Substitutions in a nanobody designed against a sigma24 family protein

The target is a DNA-directed RNA polymerase specialized sigma24 family protein from Leucobacter aridicollis.

Target sequence: MVLVPRAADGDEDALRALIVQHAPTMRALARRLMATDCEVDRVVRQAFMIVLTSLDGGEDDARGLKMKLLQHTCRESLARNSYLDVLKRREDGYRYNECS

Starting nanobody, numbered sequentially along the chain: EVQLVESGGGLVQAGGSLRLSCAASGSTVSRNGVGWYRQAPGKQRVVVASIKTRGFTLYSNSVKGRFTISRDNAKNTVYLQMNSLKPEDTAVYYCWLYDKNSRSYWGQGTQVTVSS

Modelled complex:
Amino acid sequence: MVLVPRAADGDEDALRALIVQHAPTMRALARRLMATDCEVDRVVRQAFMIVLTSLDGGEDDARGLKMKLLQHTCRESLARNSYLDVLKRREDGYRYNECS
Amino acid sequence: EVQLVESGGGLVQAGGSLRLSCAASGSTVSRNGVGWYRQAPGKQRVVVASIKTRGFTLYSNSVKGRFTISRDNAKNTVYLQMNSLKPEDTAVYYCWLYDKNSRSYWGQGTQVTVSS
Repeated sequence: MVLVPRAADGDEDALRALIVQHAPTMRALARRLMATDCEVDRVVRQAFMIVLTSLDGGEDDARGLKMKLLQHTCRESLARNSYLDVLKRREDGYRYNECS
Repeated sequence: EVQLVESGGGLVQAGGSLRLSCAASGSTVSRNGVGWYRQAPGKQRVVVASIKTRGFTLYSNSVKGRFTISRDNAKNTVYLQMNSLKPEDTAVYYCWLYDKNSRSYWGQGTQVTVSS
């Protein structure tokens, strides 16, 4: 059985394999949007948690899953940047430490 | 209709523990992905823990090793055990359920306040 249906059933090895398979591409996308590797790791992990928890083998195939992972990587990156901009306006973002 | 009701929040000293509960009705926690989000005042809402069918769990780096998500299928309830609490964990915690029809459901949230 291919990875996506196994992962949708909660198969741990399949879920870990999907993380390994897609992380490099998601990190590359996030690096175009985020200032630091710590912020890249943050948004990529958020995207995985959202997409893999909601994975449905009847609805998602391998191409569809890749698209969802990239869409959420972008969405989480943009949301994170908006939040960081609010912090900068409110409390001088130079004191920000959430990634330390 | 799916409904999620959180409980177990409160005020606790740093280093303390709390256990949050999320009672679900209209859907089953054992056949869906479920998780916990949190949002502190002035901060981004983020997912902190999730559990998928067959028991696979994921945690954000900020809570890994301190928080444990679990479920009780007989009670149709999801739990978040929070240990070694820090002031940074102060937030409203929301239960989240994603069903197989690609619909997300949210609770109203429960406040957790960690004082130093």

All structures and binding changes described here are computed predictions, not experimental observations.

The first step applies T28→S/Y98→F to the starting nanobody, and computed binding goes up. Position 28 in CDR1 has no lasting contact with the target in either form. In CDR3, F98 rests against target S54 as the tyrosine did, so the hydroxyl appears dispensable. Elsewhere, binder K43 loses its salt bridge to target E98, and binder T53 its hydrogen bonds to the backbone of target D9 and G10. These changes do not explain the gain. Both substitutions enter the template, the best design so far, on which each new step is made.

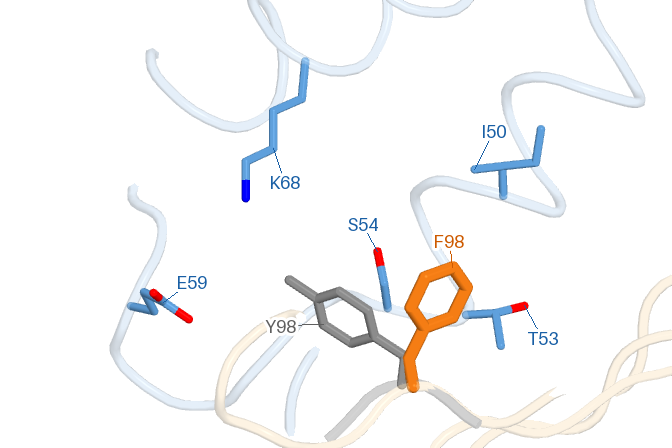
Y98→F, with the old side chain in gray, the new one in orange, and target residues including T53, S54 and E59 in blue. Only one of the repeated predictions is pictured each time, with dashes for its possible hydrogen bonds; the text follows the consensus of the predictions, so the two can differ.

The next step, F56→M/Y59→S in CDR2, is predicted to impair binding severely. F56 lies against target E12, L15 and R16; methionine keeps the first two and reaches G10, but lets go of R16. The backbone hydrogen bond from Y59 to target R45 disappears, and S59 only grazes target M49. Binder R54 also leaves target G10, while binder L58 gains contact with target L52. Either substitution could be responsible, and neither is kept.

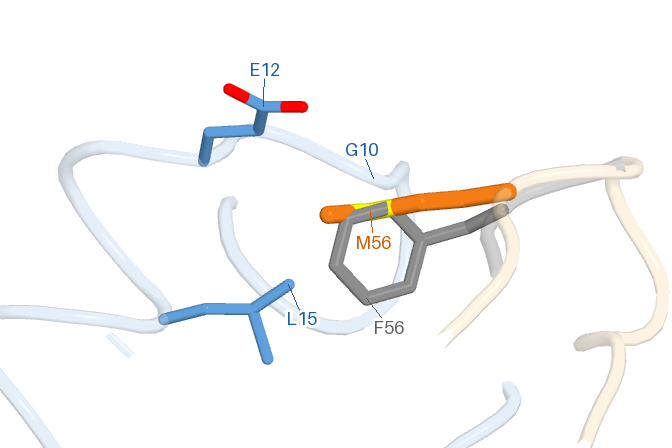
F56→M near target G10, E12 and L15, with the old binder overlaid on the new pose.

With S50→N/F98→Q, computed binding falls steeply, and the nanobody can no longer be placed reliably on the target. In the template, S50 of CDR2 both touches and hydrogen bonds to target T53, while F98 meets target S54. Asparagine may be too large for the close fit of the serine, and glutamine replaces a flat nonpolar surface with a flexible polar one.

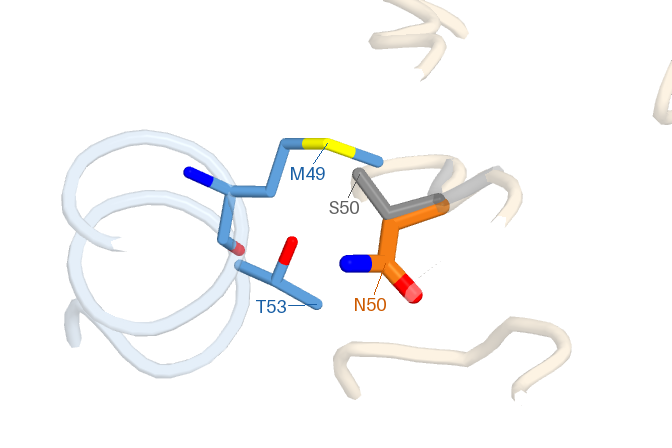
S50→N beside target M49 and T53, with the variant overlaid on the template's pose.

G33→N/R54→Y/L58→Y is also expected to hurt greatly. No dependable pose emerges, so only the old contacts offer clues. In CDR2, R54 lies on target D9 and G10 and forms a salt bridge with D9, which neutral tyrosine cannot do. L58 packs against target M49, and G33 in CDR1 just brushes target T53. Larger side chains could crowd either site.

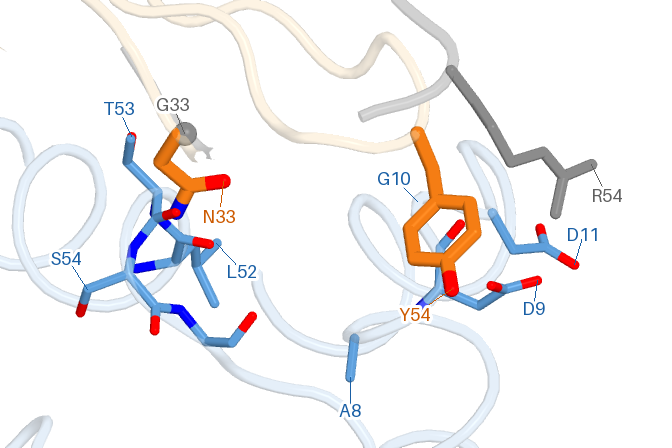
R54→Y and G33→N on the template's pose, near target D9, G10 and T53.

The step G33→V/R54→L/K100→I is computed to be highly unfavorable and leaves the binding mode undefined. Leucine cannot maintain the salt bridge to target D9, and isoleucine removes the charge of CDR3 residue K100, which is loosely in touch with target D56 and E59. Stripping two positive charges from beside acidic residues is a plausible cause, although the branched valine at position 33 may contribute.

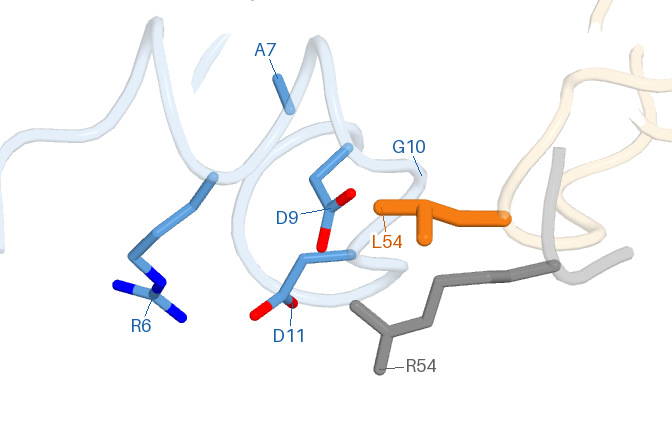
R54→L on the template's pose, near target D9, G10 and D11.

S102→P, a single substitution in CDR3, is predicted to improve binding. The serine has only a marginal contact with target E59, and the proline has no steady contact at all. The gains appear elsewhere: binder K100 forms a salt bridge with target D56, and binder T53 recovers a hydrogen bond to the backbone of target D9. Because proline restricts the backbone, it may hold CDR3 in a shape that presents K100 to the aspartate. P102 joins the template.

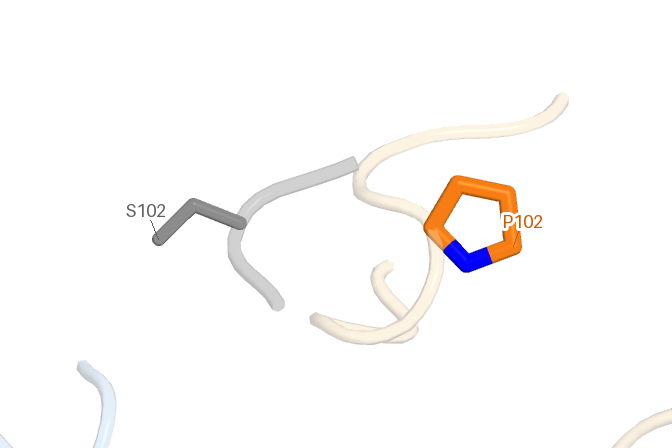
S102→P, with the old binder overlaid on the new pose and no target residue close enough to be drawn.

Computed binding drops sharply with F56→L. In this template the phenylalanine spans target E12, L15, R16 and I19, whereas leucine reaches only E12 and L15. Binder K52 also loses its packing against target A8, L52 and T53. With CDR2 in this arrangement, the broad ring seems both to cover the patch and to keep the nearby lysine seated. The template retains F56.

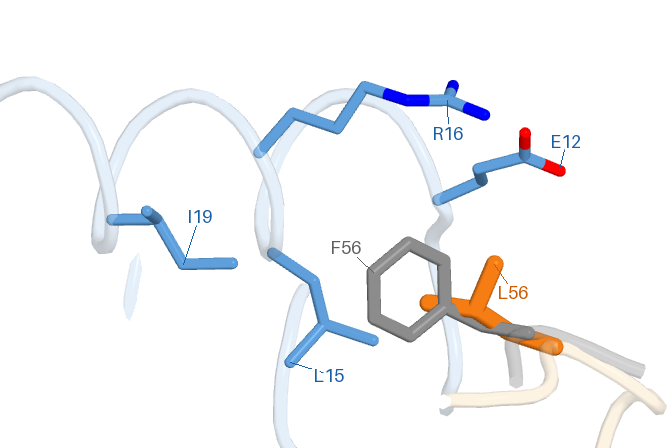
F56→L against target E12, L15, R16 and I19.

G33→P/T53→S is expected to hurt badly, and the resulting complex is too uncertain to inspect. Binder T53, in CDR2, hydrogen bonds to the backbone of target D9 and G10 in the template. Serine retains a hydroxyl and could in principle do the same. Suspicion therefore leans toward the exchange of flexible G33, at the edge of target T53, for rigid proline, but the two effects cannot be separated.

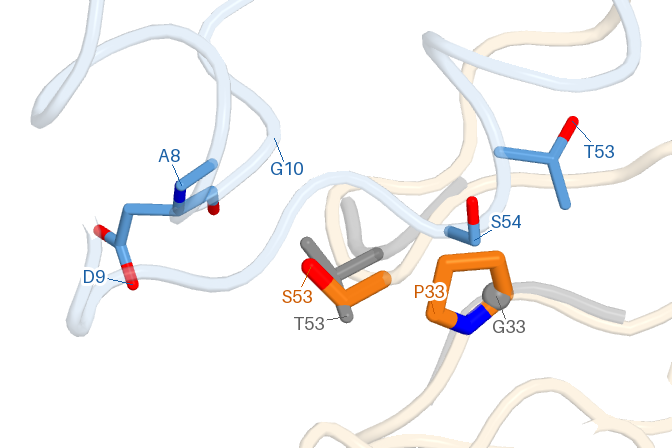
T53→S and G33→P on the template's pose, near target D9, G10 and T53.

The substitution K52→N is computed to be unfavorable. The long lysine packs against target A8, L15, L52 and T53 and hydrogen bonds to the backbone of target L52, T53 and L55. Asparagine bonds to the backbone of A8 and L55 but packs only on T53. The pose shifts, bringing binder T53 and R54 against target D56 and binder F56 against target G10. Hydrogen bonds from binder Q44 to target R80 and from binder T53 to target D9 are lost. The shorter side chain probably leaves nonpolar surface poorly covered in this setting, and K52 stays.

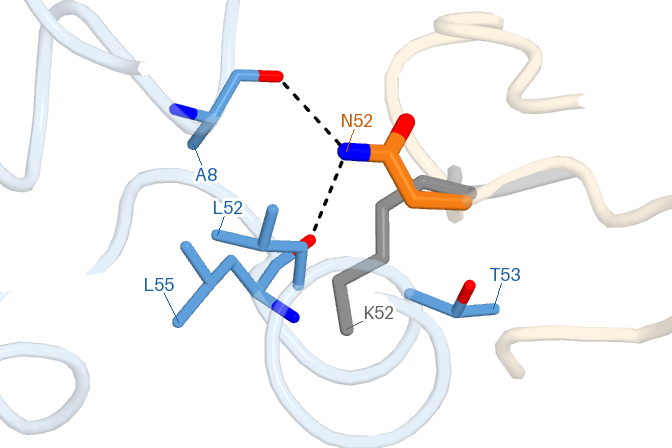
K52→N among target A8, L52, T53 and L55, with the old binder overlaid on the new pose.

For F56→G/Y59→F, computed binding goes far down and no credible pose remains. Glycine removes the whole side chain that covers target E12, L15, R16 and I19. Y59 binds target R45 through its backbone, which phenylalanine shares, so the emptied position 56 is the likelier cause, though it is not tested alone.

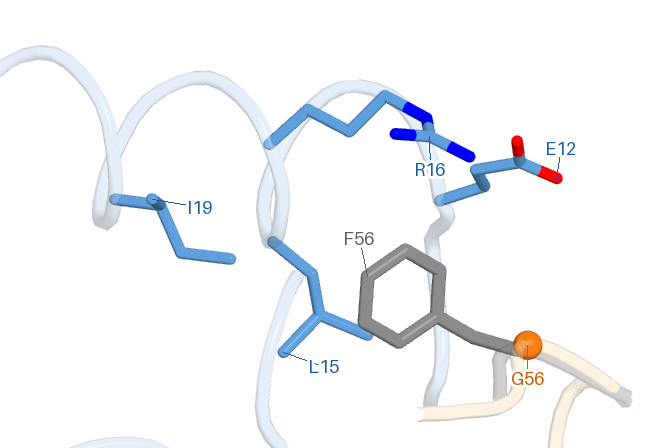
F56→G on the template's pose, opposite target E12, L15, R16 and I19.

R54→G/L58→Q is predicted to impair binding greatly, again without a trustworthy structure. Glycine gives up the positive charge of R54 and its contact with target G10. Glutamine puts a polar amide where L58 meets the nonpolar side chain of target M49. Either loss could unsettle CDR2.

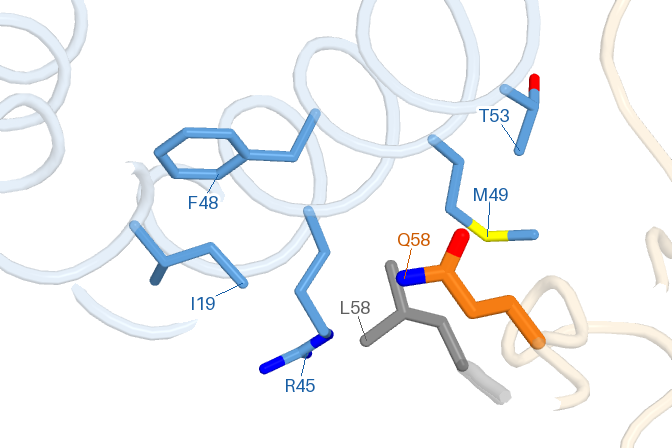
L58→Q near target R45, F48 and M49.

A large drop in computed binding follows R54→M/Y59→H, whose placement on the target is likewise uncertain. Methionine is long enough that it might still reach target G10, but it offers no charge to the acidic residues on either side. Histidine could preserve the backbone bond to target R45, yet its smaller, more polar ring may support the strand differently from tyrosine.

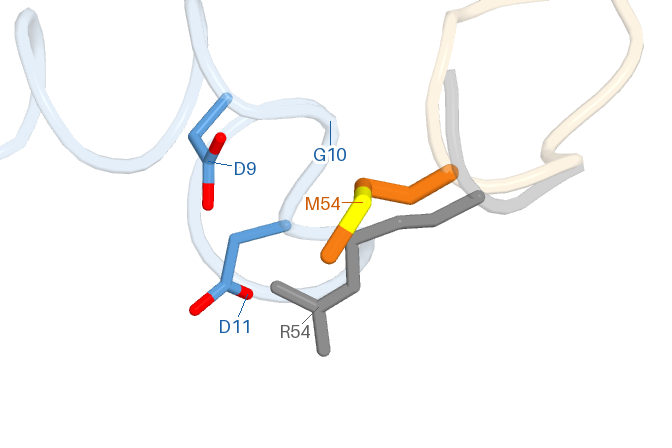
R54→M on the template's pose, beside target D9, G10 and D11.

The combination G33→L/S50→R/F56→L is expected to hurt severely and yields no convincing complex. It includes the leucine at position 56 that already fares poorly in this template. It also replaces G33 and S50, two very small residues facing target T53, with bulky ones that may keep the surfaces apart.

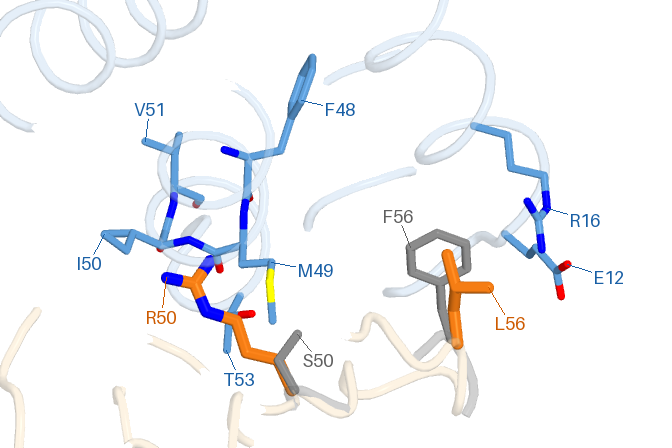
S50→R and F56→L on the template's pose, near target E12, R16, M49 and T53.

S50→R/F98→D is computed to be strongly unfavorable, with no well-defined pose. Arginine probably cannot reproduce the short hydrogen bond from S50 to target T53. Aspartate removes the ring that rests on target S54 and adds negative charge to a loop facing target D56 and E59, where repulsion is possible.

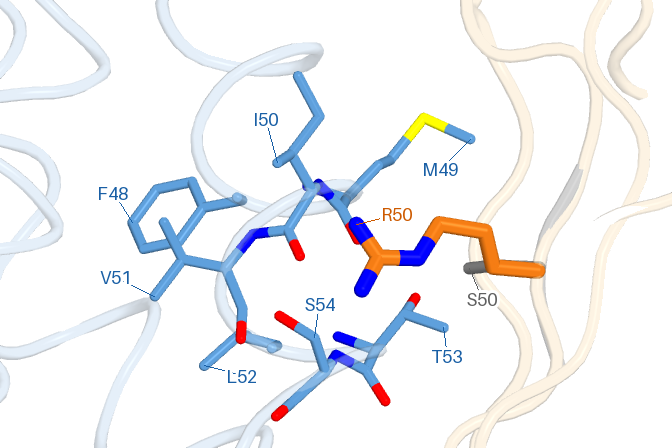
S50→R on the template's pose, among target M49, I50, L52 and T53.

Under S50→W/W96→S, computed binding goes down steeply and the docking becomes unreliable. S50 contacts target T53, as does W96 of CDR3 in the starting complex. The substitutions exchange a small and a large side chain around the same target residue, but the two are apparently not interchangeable. Tryptophan at 50 may collide with the helix, while serine at 96 may leave a gap.

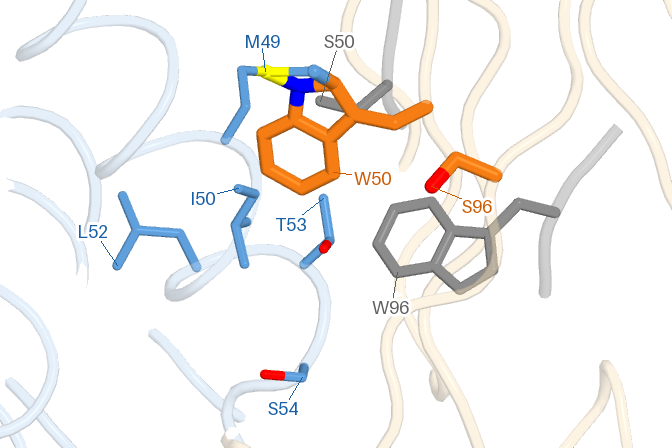
S50→W and W96→S near target M49, I50 and T53.

L58→Q on its own is predicted to impair binding drastically, leaving no pose that can be trusted. The leucine's contact with target M49 thus appears important, presumably because an amide is costly to bury against methionine without a hydrogen-bonding partner. This substitution would suffice to account for the outcome of R54→G/L58→Q, so that earlier step says little about R54.

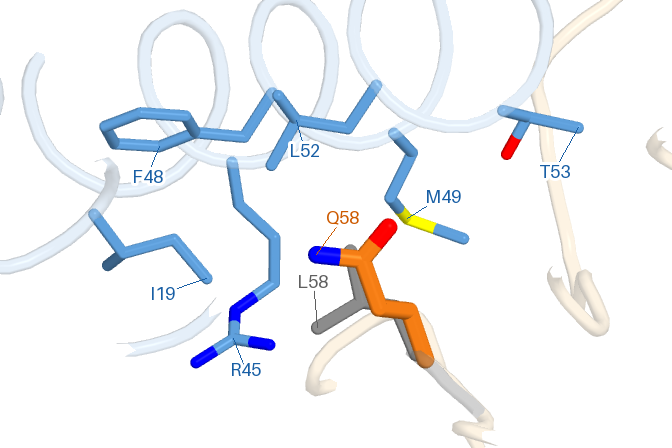
L58→Q on the template's pose, near target F48, M49 and L52.

The CDR2 step I51→K/K52→N/F56→L is predicted to improve binding. The pose shifts, and N52 replaces the lysine's wider contacts with hydrogen bonds to the backbone of target A8 and L55 and packing on target T53. L56 leaves target E12, R16 and I19 and settles on G10, L15 and L52, the last two of which the lysine used to touch. Binder G55 gains a backbone-to-backbone hydrogen bond with target A8. Binder R54 moves from target G10 onto D56 and G57, and binder T53 loses its bond to target D9.

K52→N and F56→L are each computed to be unfavorable alone, so context matters here. One reading is that the shorter asparagine makes room for leucine, which covers the surface the lysine vacates. K51 only brushes target T53, where isoleucine has no steady contact, but it may help reshape the loop, and the other two are never tried as a pair without it. All three enter the template.

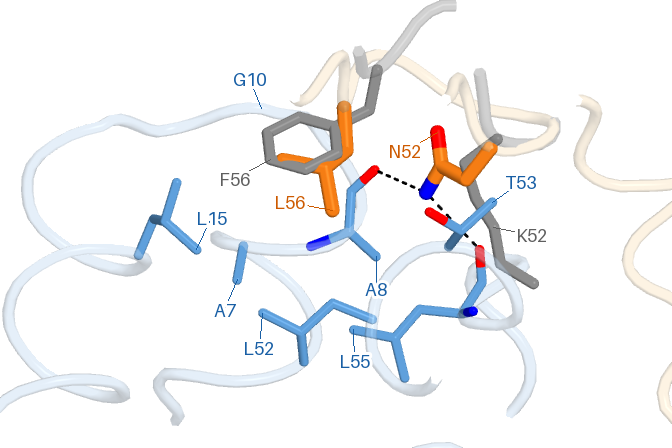
K52→N and F56→L among target A8, G10, L15, L52 and L55, with the old binder overlaid on the new pose.

T53→Y/L58→Y is expected to hurt greatly, and the complex loses any clear geometry. Binder T53 now only skims target L55 and D56, while L58 still packs on target M49. Either tyrosine could be too bulky, although the outcome is consistent with the other replacements of L58. The template is unchanged.

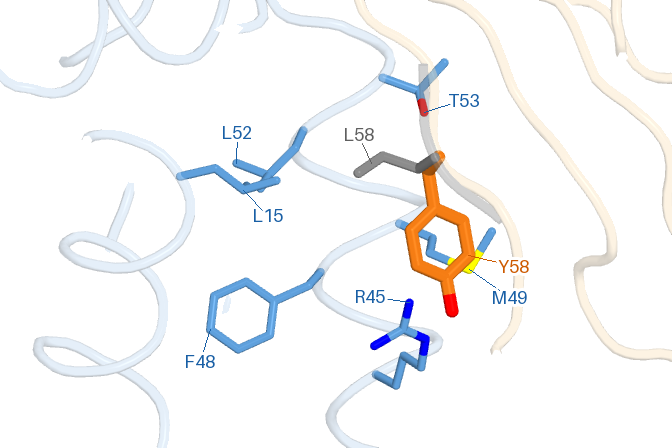
L58→Y on the template's pose, near target F48, M49 and L52.

The best design overall carries T28→S/I51→K/K52→N/F56→L/Y98→F/S102→P. Its computed binding is far above that of the starting nanobody, and its interface is predicted with confidence.

Final sequence: EVQLVESGGGLVQAGGSLRLSCAASGSSVSRNGVGWYRQAPGKQRVVVASKNTRGLTLYSNSVKGRFTISRDNAKNTVYLQMNSLKPEDTAVYYCWLFDKNPRSYWGQGTQVTVSS

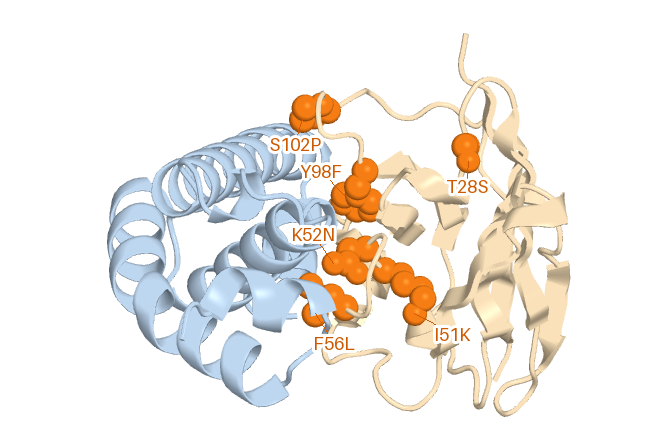
The whole final complex, with the target in pale blue, the binder in pale orange and the side chains that differ from the start as orange spheres.

Against this target, the predictions favor a binder whose CDR2 fits closely around target M49, L52 and T53. Position 50 suits a small hydrogen-bonding serine facing target T53, and position 58 a nonpolar leucine against target M49. Positions 52 and 56 are best chosen together. Lysine goes with phenylalanine in the original pose, but the preferred arrangement, which includes K51, has asparagine bonding to the target backbone at A8 and L55 and leucine covering target G10, L15 and L52.

Positive side chains are favored beside the target's aspartates, with binder R54 pairing with D9 and binder K100 with D56, the latter probably aided by binder P102. The aromatic F98 of CDR3 adds packing on target T53. Beyond these, binder Y59 and N61 hydrogen bond to target R45, binder V47 meets target Q46, M49 and I50, and framework residues 42 to 44 reach target R80 and Y83.

The clearest things to avoid are a polar glutamine at binder position 58 and the shortening of either K52 or F56 in isolation. The predictions also disfavor designs that enlarge G33 or S50, remove the charge at 54, replace Y59, or lose the rings at 96 and 98, though these cautions are less certain because each rests on steps with several substitutions.